# Design review of a nanobody against a Sphingobium DUF86 protein

The target was a DUF86 domain-containing protein from Sphingobium.

Target sequence: MLAEDRDLAYLQTIVLLAERIKAHLDKVTVAQFMDSYDDIDLLSYRLSMVGEYANKLSASFRASHDHMPWIAMIGLRNIVAHEYARVDPGRIWATATDDLAALEQLCRDQIKLREP

Starting nanobody, numbered sequentially along the chain: QVQLVETGGGLVQPGGSLRLSCTASGFTVSYFSMHWVRQAPGKGLEWLSSITGLGVEISYADSVKGRFTISRDNAKNTLYLQMNSLQPDDTAVYFCAREQGYFRGPESLYWGQGTQVTVSS

All structures and effects on binding described here were computed, not measured.

## CDR1 and the aromatic pair of CDR3

The first mutant was F32H/Y102M. In the nanobody's CDR1, F32 rested against target G90. In CDR3, Y102 lay among target L76, I79, R91, I92 and T95, hydrogen bonding to the backbone of D88 and, through its own backbone, to T95. The result was a large predicted loss against the starting design, which remained the incumbent. The mutant could not be placed reliably on the target, and neither substitution could be blamed alone.

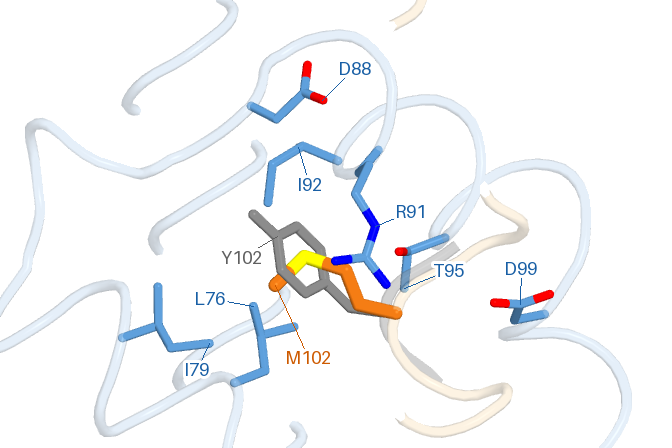
Y102M near target L76, I79, D88, R91, I92 and T95, with the old side chain in gray, the new one in orange and target residues in blue. The close-ups each come from a single predicted structure, whose polar contacts are dashed; the discussion ignores those that don't recur across predictions.

F32D changed only the ring that met target G90. By the model, this mutant was less likely to bind. The aspartate hardly reached G90, and contacts shifted at nanobody Y31, Y102 and F103. Glycine leaves a flat patch of helix backbone exposed, which a ring probably covered better than a short, charged side chain.

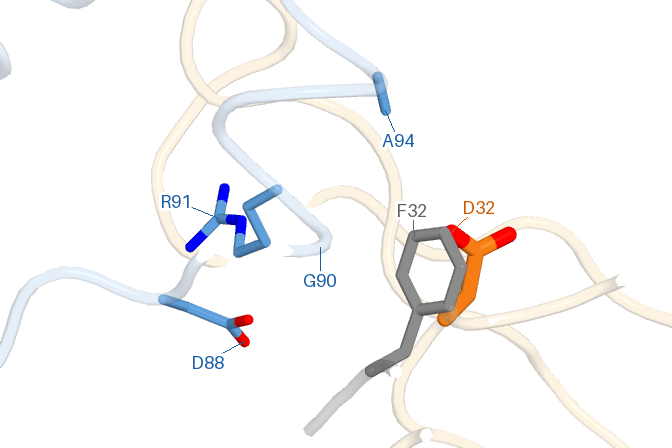
F32D beside target D88, G90, R91 and A94.

Y102R put arginine in place of the tyrosine lying against target L76, I79, R91 and I92. It was predicted to weaken binding greatly, and no dependable bound structure emerged. A positive charge was probably ill suited to a site lined by aliphatic residues and the target's own R91.

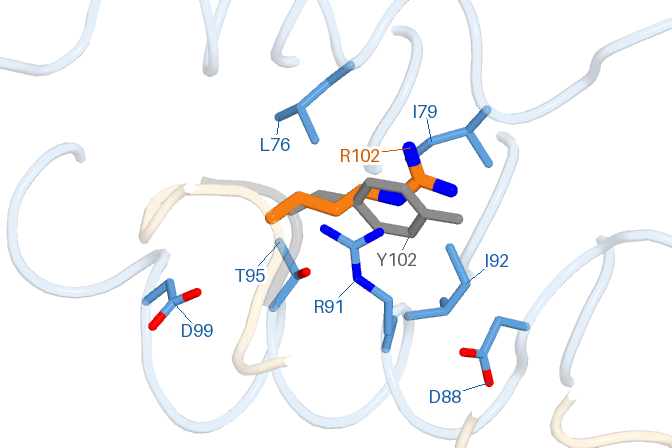
Y102R among target L76, I79, D88, R91 and I92.

F103S removed the neighboring ring, which contacted target L47, V50, M73, L76, T95 and D99 while its backbone hydrogen bonded to D99. A large predicted loss followed. The model did not settle on a binding mode, plausibly because serine was too small and polar to fill this mostly hydrophobic pocket between helices.

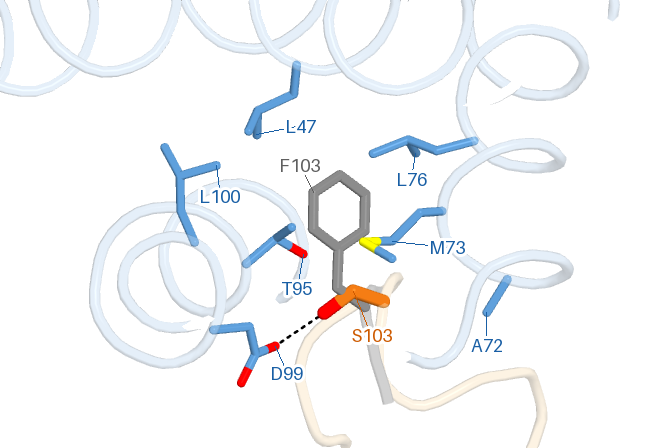
F103S with target L47, M73, L76, T95 and D99.

Back in CDR1, Y31D replaced a tyrosine that lay against target V30 and M34 and shared a backbone hydrogen bond with G90. The model rated the mutant far less likely to bind. Aspartate kept the backbone bond and the M34 contact but lost V30. The likely cost was less nonpolar coverage, together with a charge set against a hydrophobic patch.

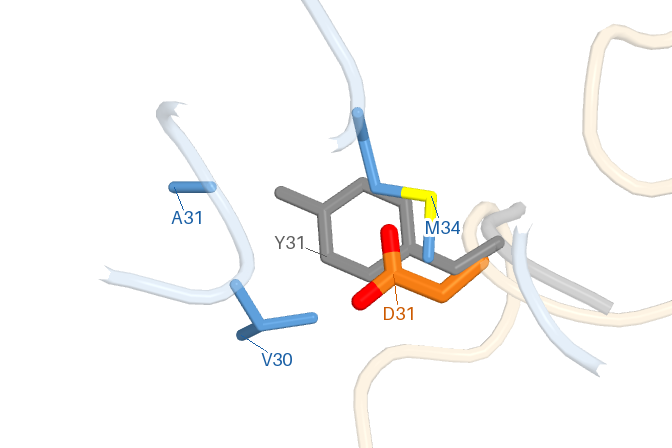
Y31D next to target V30, A31 and M34.

F103Y added a hydroxyl to the ring that reached target L47, V50, M73 and L76. This was a predicted loss. The tyrosine kept M73, T95 and D99, but exchanged L47, V50 and L76 for target P69 and L100 and gave up the backbone hydrogen bond to D99. The pocket apparently could not accommodate a polar tip, so the ring sat differently.

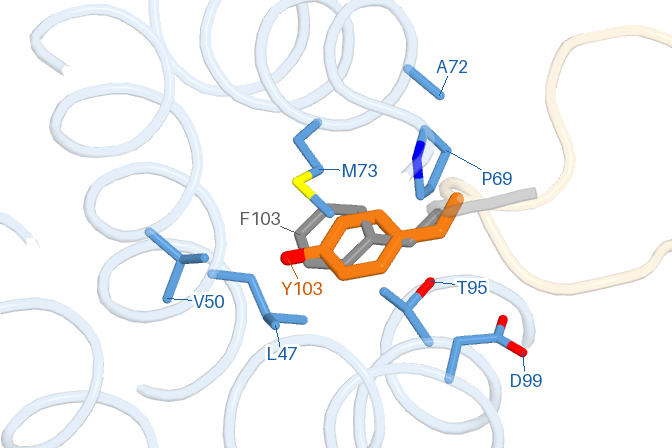
F103Y with target L47, V50, P69, M73 and D99.

R98F/Y102K altered nanobody R98, which only grazed target A94, along with the tyrosine held between target L76, I79, R91 and I92. Binding was predicted to weaken sharply, and the starting design stayed the incumbent. There was no trustworthy complex to inspect. Lysine may have met the same difficulty as arginine at 102, although a contribution from R98F could not be excluded.

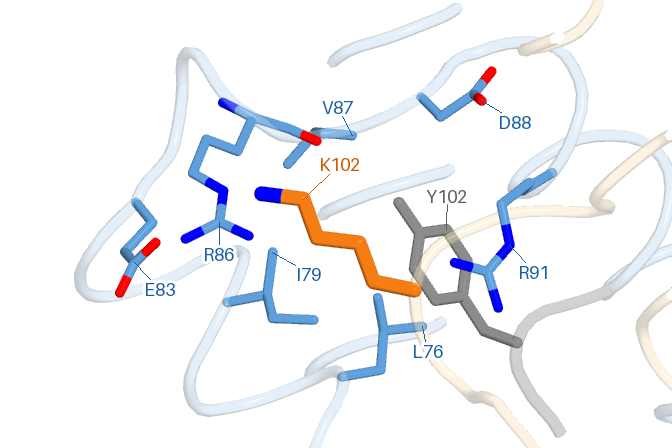
Y102K, laid onto the incumbent's pose, near target L76, I79, D88 and R91.

## The edges of the interface and the loop backbones

Q100R changed a CDR3 residue whose contact was a backbone hydrogen bond to target R91. The mutant was more likely to bind, by the model, and became the incumbent. Arginine kept that bond and found no new partner. Elsewhere, nanobody Y31 gained target A31 but lost its backbone bond to G90, and Y102 lost its side-chain contact with target T95. The same shifts had accompanied F32D and F103Y, so the contacts did not explain the gain.

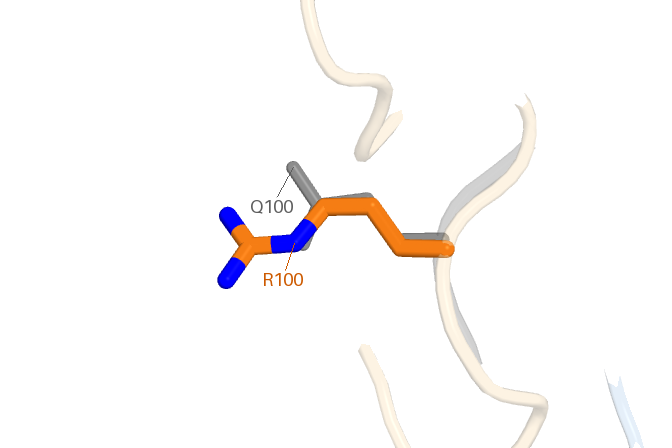
Q100R, with no target residue near enough to be drawn.

In CDR2, V56G removed a side chain that had no consistent contact with the target. It brought a predicted gain and was carried forward with Q100R. Glycine made no consistent contact either, and the interface contacts were unchanged. Glycine may have eased a turn in the loop, but that was only conjecture.

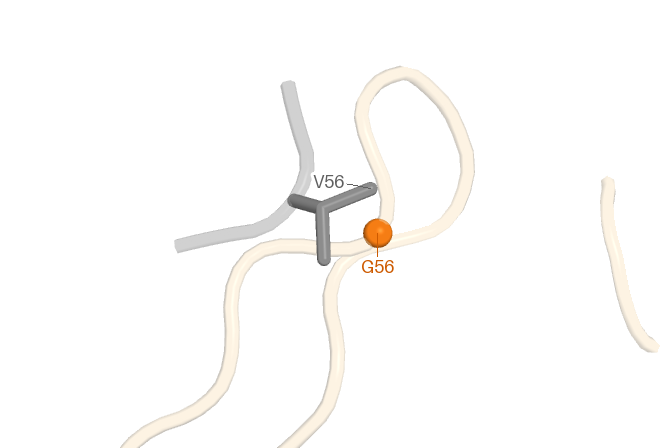
V56G, with no target residue within drawing distance.

F32R/S33N replaced both the ring over target G90 and the serine that hydrogen bonded to target D88. The predicted loss against the incumbent was large. R32 lay against target A94 instead of G90, while N33 kept the bond to D88. Nanobody R98 gained a salt bridge to target D98, but nanobody E99 came close to the like-charged D88, and F103 lost target L47. Repulsion and lost packing may have outweighed the new bridge, though the substitutions were not separated.

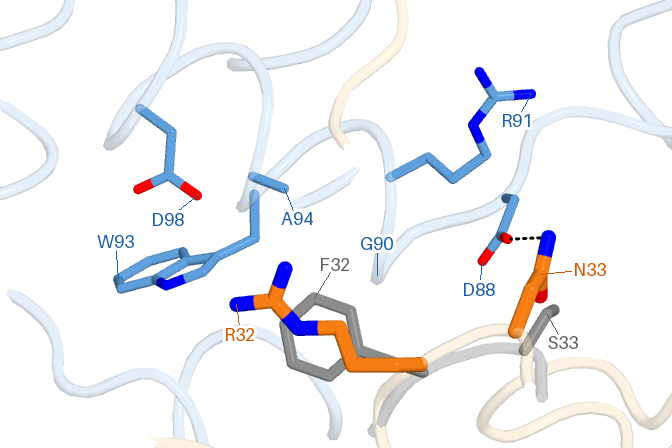
F32R/S33N near target D88, G90, R91, A94 and D98.

R100Q restored glutamine at the position whose backbone bonded to target R91, this time with V56G present. It was predicted to weaken binding, so arginine stayed. The backbone bond persisted, and nanobody F103 lost touch with target L47. The comparison again favored arginine, perhaps through loop shape or longer-range electrostatics, since neither side chain had a direct partner.

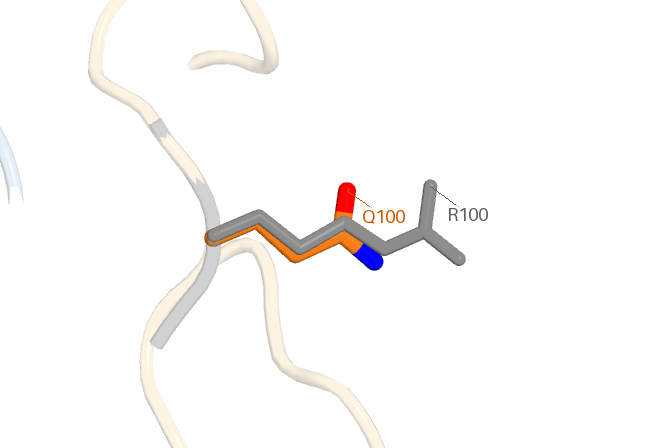
R100Q, with no target residue close enough to appear.

G101H introduced a side chain where the CDR3 glycine had only brushed target R91, A94, T95 and D99. By the model, the mutant was much less likely to bind. Histidine contacted target A94, T95, D98 and D99 and hydrogen bonded to D98. CDR1 contacts also rearranged, and nanobody F103 lost its backbone bond to target D99. Glycine probably let the loop lie close along the helix, a fit that added contacts could not replace.

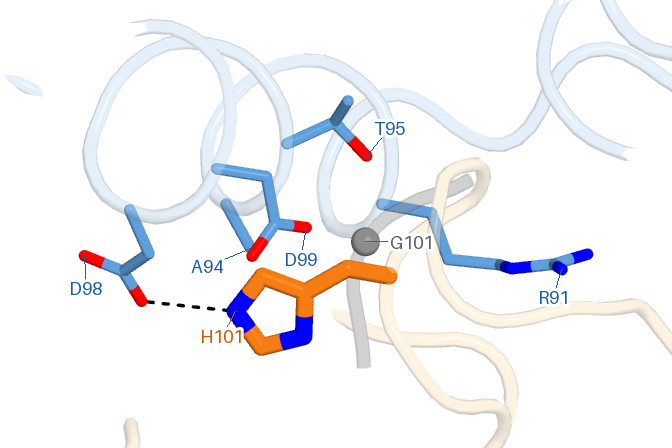
G101H beside target R91, A94, T95, D98 and D99.

## The patches around target M34 and D99

Y31L/R104K changed the tyrosine covering target V30, A31 and M34 and the arginine that formed a salt bridge with target D99. The pair gave a predicted loss. Leucine retained V30 and M34 but not A31, lysine preserved the salt bridge, and nanobody F103 lost target L47. A broad ring at 31 or a guanidinium group at 104 may have fitted better, but this mutant could not show which mattered.

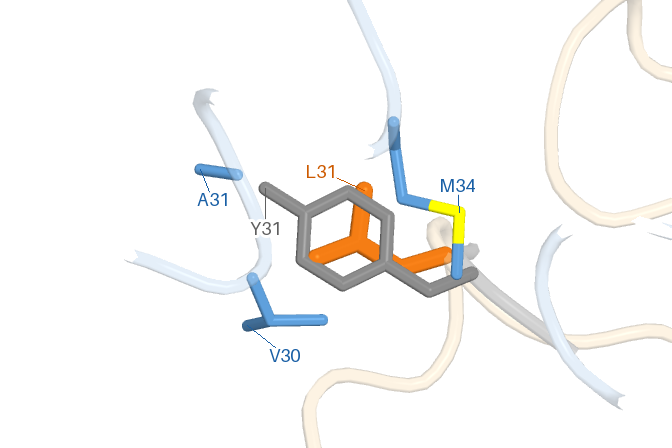
Y31L against target V30, A31 and M34.

L54I/G105P combined a change to the CDR2 leucine, which in the incumbent touched target Y37 and P89, with one to a CDR3 glycine that had no stable contact. It was predicted to strengthen binding, and both substitutions joined the incumbent. Isoleucine kept P89 and met M34 in place of Y37, while proline made glancing contact with target P69. A better hydrophobic fit or a stiffer CDR3 could each have helped, and neither substitution was tested alone.

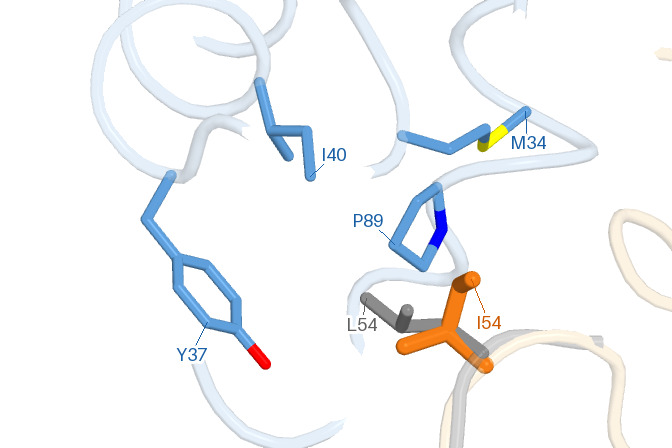
L54I among target M34, Y37, I40 and P89.

## The groove that held CDR3

Y102K, now by itself, replaced the tyrosine that lay against target L76, I79, R91 and I92 and hydrogen bonded to D88 and T95. The model judged it far less likely to bind than the incumbent, and no reliable placement was found. Lysine therefore did not need R98F to be harmful, which supported the inference that this site disfavored positive charge.

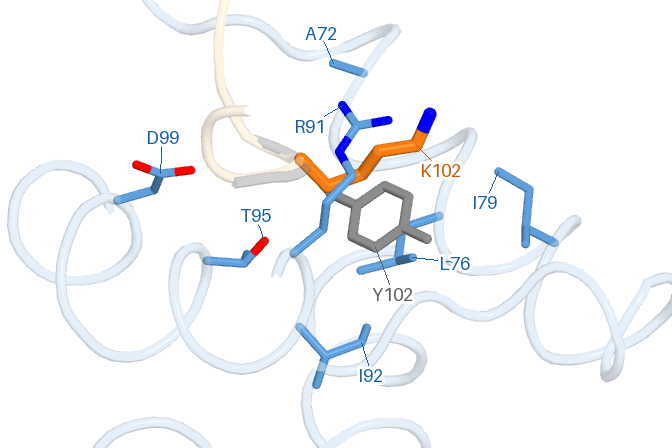
Y102K with target L76, I79, R91, I92 and T95.

R104Y exchanged the arginine paired with target D99 for an uncharged ring. The outcome was a large predicted loss. Tyrosine still touched D99 and gained a backbone hydrogen bond to target R91, but the salt bridge was gone, and nanobody F103 traded target L47 for L100. Losing the charge pair was a likely cause, consistent with the milder loss of the mutant that carried lysine here.

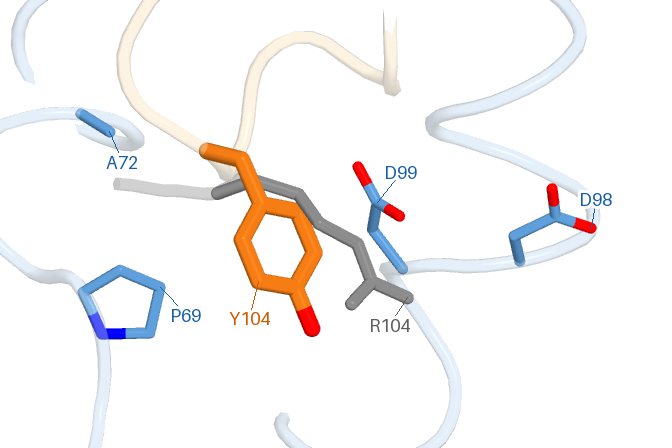
R104Y near target P69, A72, D98 and D99.

Y102Q placed a neutral amide where the ring had contacted target L76, I79, R91 and I92 and bonded to the D88 backbone. Binding was predicted to weaken, and the incumbent was retained. Glutamine touched target L76, R91 and T95, bonded to the backbone of A72, and used its own backbone to bond to T95 and D99. It did not reach I79, I92 or D88, and target R91 lost its packing with nanobody E99 and its backbone bond with R100. Neutrality and the alternative hydrogen bonds may explain why glutamine cost less than lysine or arginine.

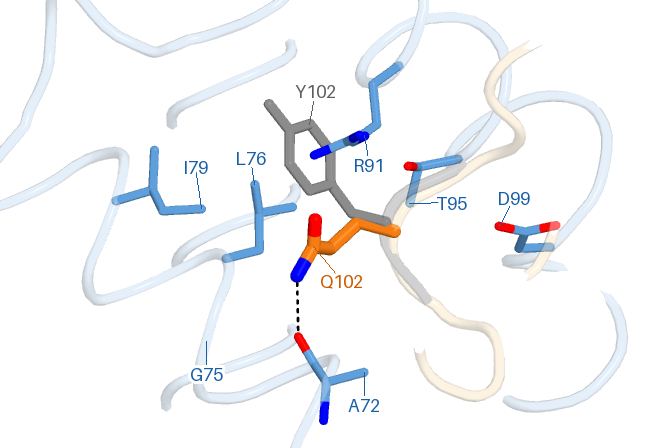
Y102Q among target A72, L76, I79, R91, T95 and D99.

## The interface as a whole

The best design overall was L54I/V56G/Q100R/G105P. By the model it was far more likely to bind than the starting nanobody, and its interface was predicted with confidence.

Final sequence: QVQLVETGGGLVQPGGSLRLSCTASGFTVSYFSMHWVRQAPGKGLEWLSSITGIGGEISYADSVKGRFTISRDNAKNTLYLQMNSLQPDDTAVYFCARERGYFRPPESLYWGQGTQVTVSS

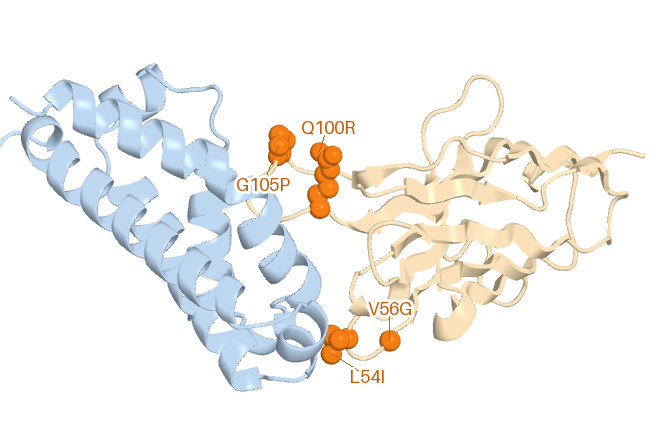
The final complex, with the target in pale blue, the nanobody in pale orange and the side chains that differ from the start as orange spheres.

The predictions favored an interface built around the aromatic pair of CDR3. Position 102 preferred tyrosine, with its ring against target L76, I79, R91 and I92 and its hydroxyl reaching the D88 backbone. Position 103 preferred phenylalanine in the pocket of target L47, V50, M73 and L76. Beside them, the model favored glycine at 101 and arginine at 104, opposite target D99. Nanobody E99 formed a salt bridge with target R91 but was never varied.

In CDR1, the predictions favored aromatic residues at 31 and 32, over target V30, M34 and G90, with nanobody S33 hydrogen bonding to target D88. The predicted gains all came from around this core: arginine at 100, glycine at 56, and isoleucine at 54 together with proline at 105.

The model disfavored aspartate at 31 or 32, positive charge or loss of the ring at 102, a small or hydroxyl-bearing residue at 103, the bulk of histidine at 101, and tyrosine in place of the charge at 104. New hydrogen bonds or salt bridges brought no predicted gain in mutants that gave up these preferred residues.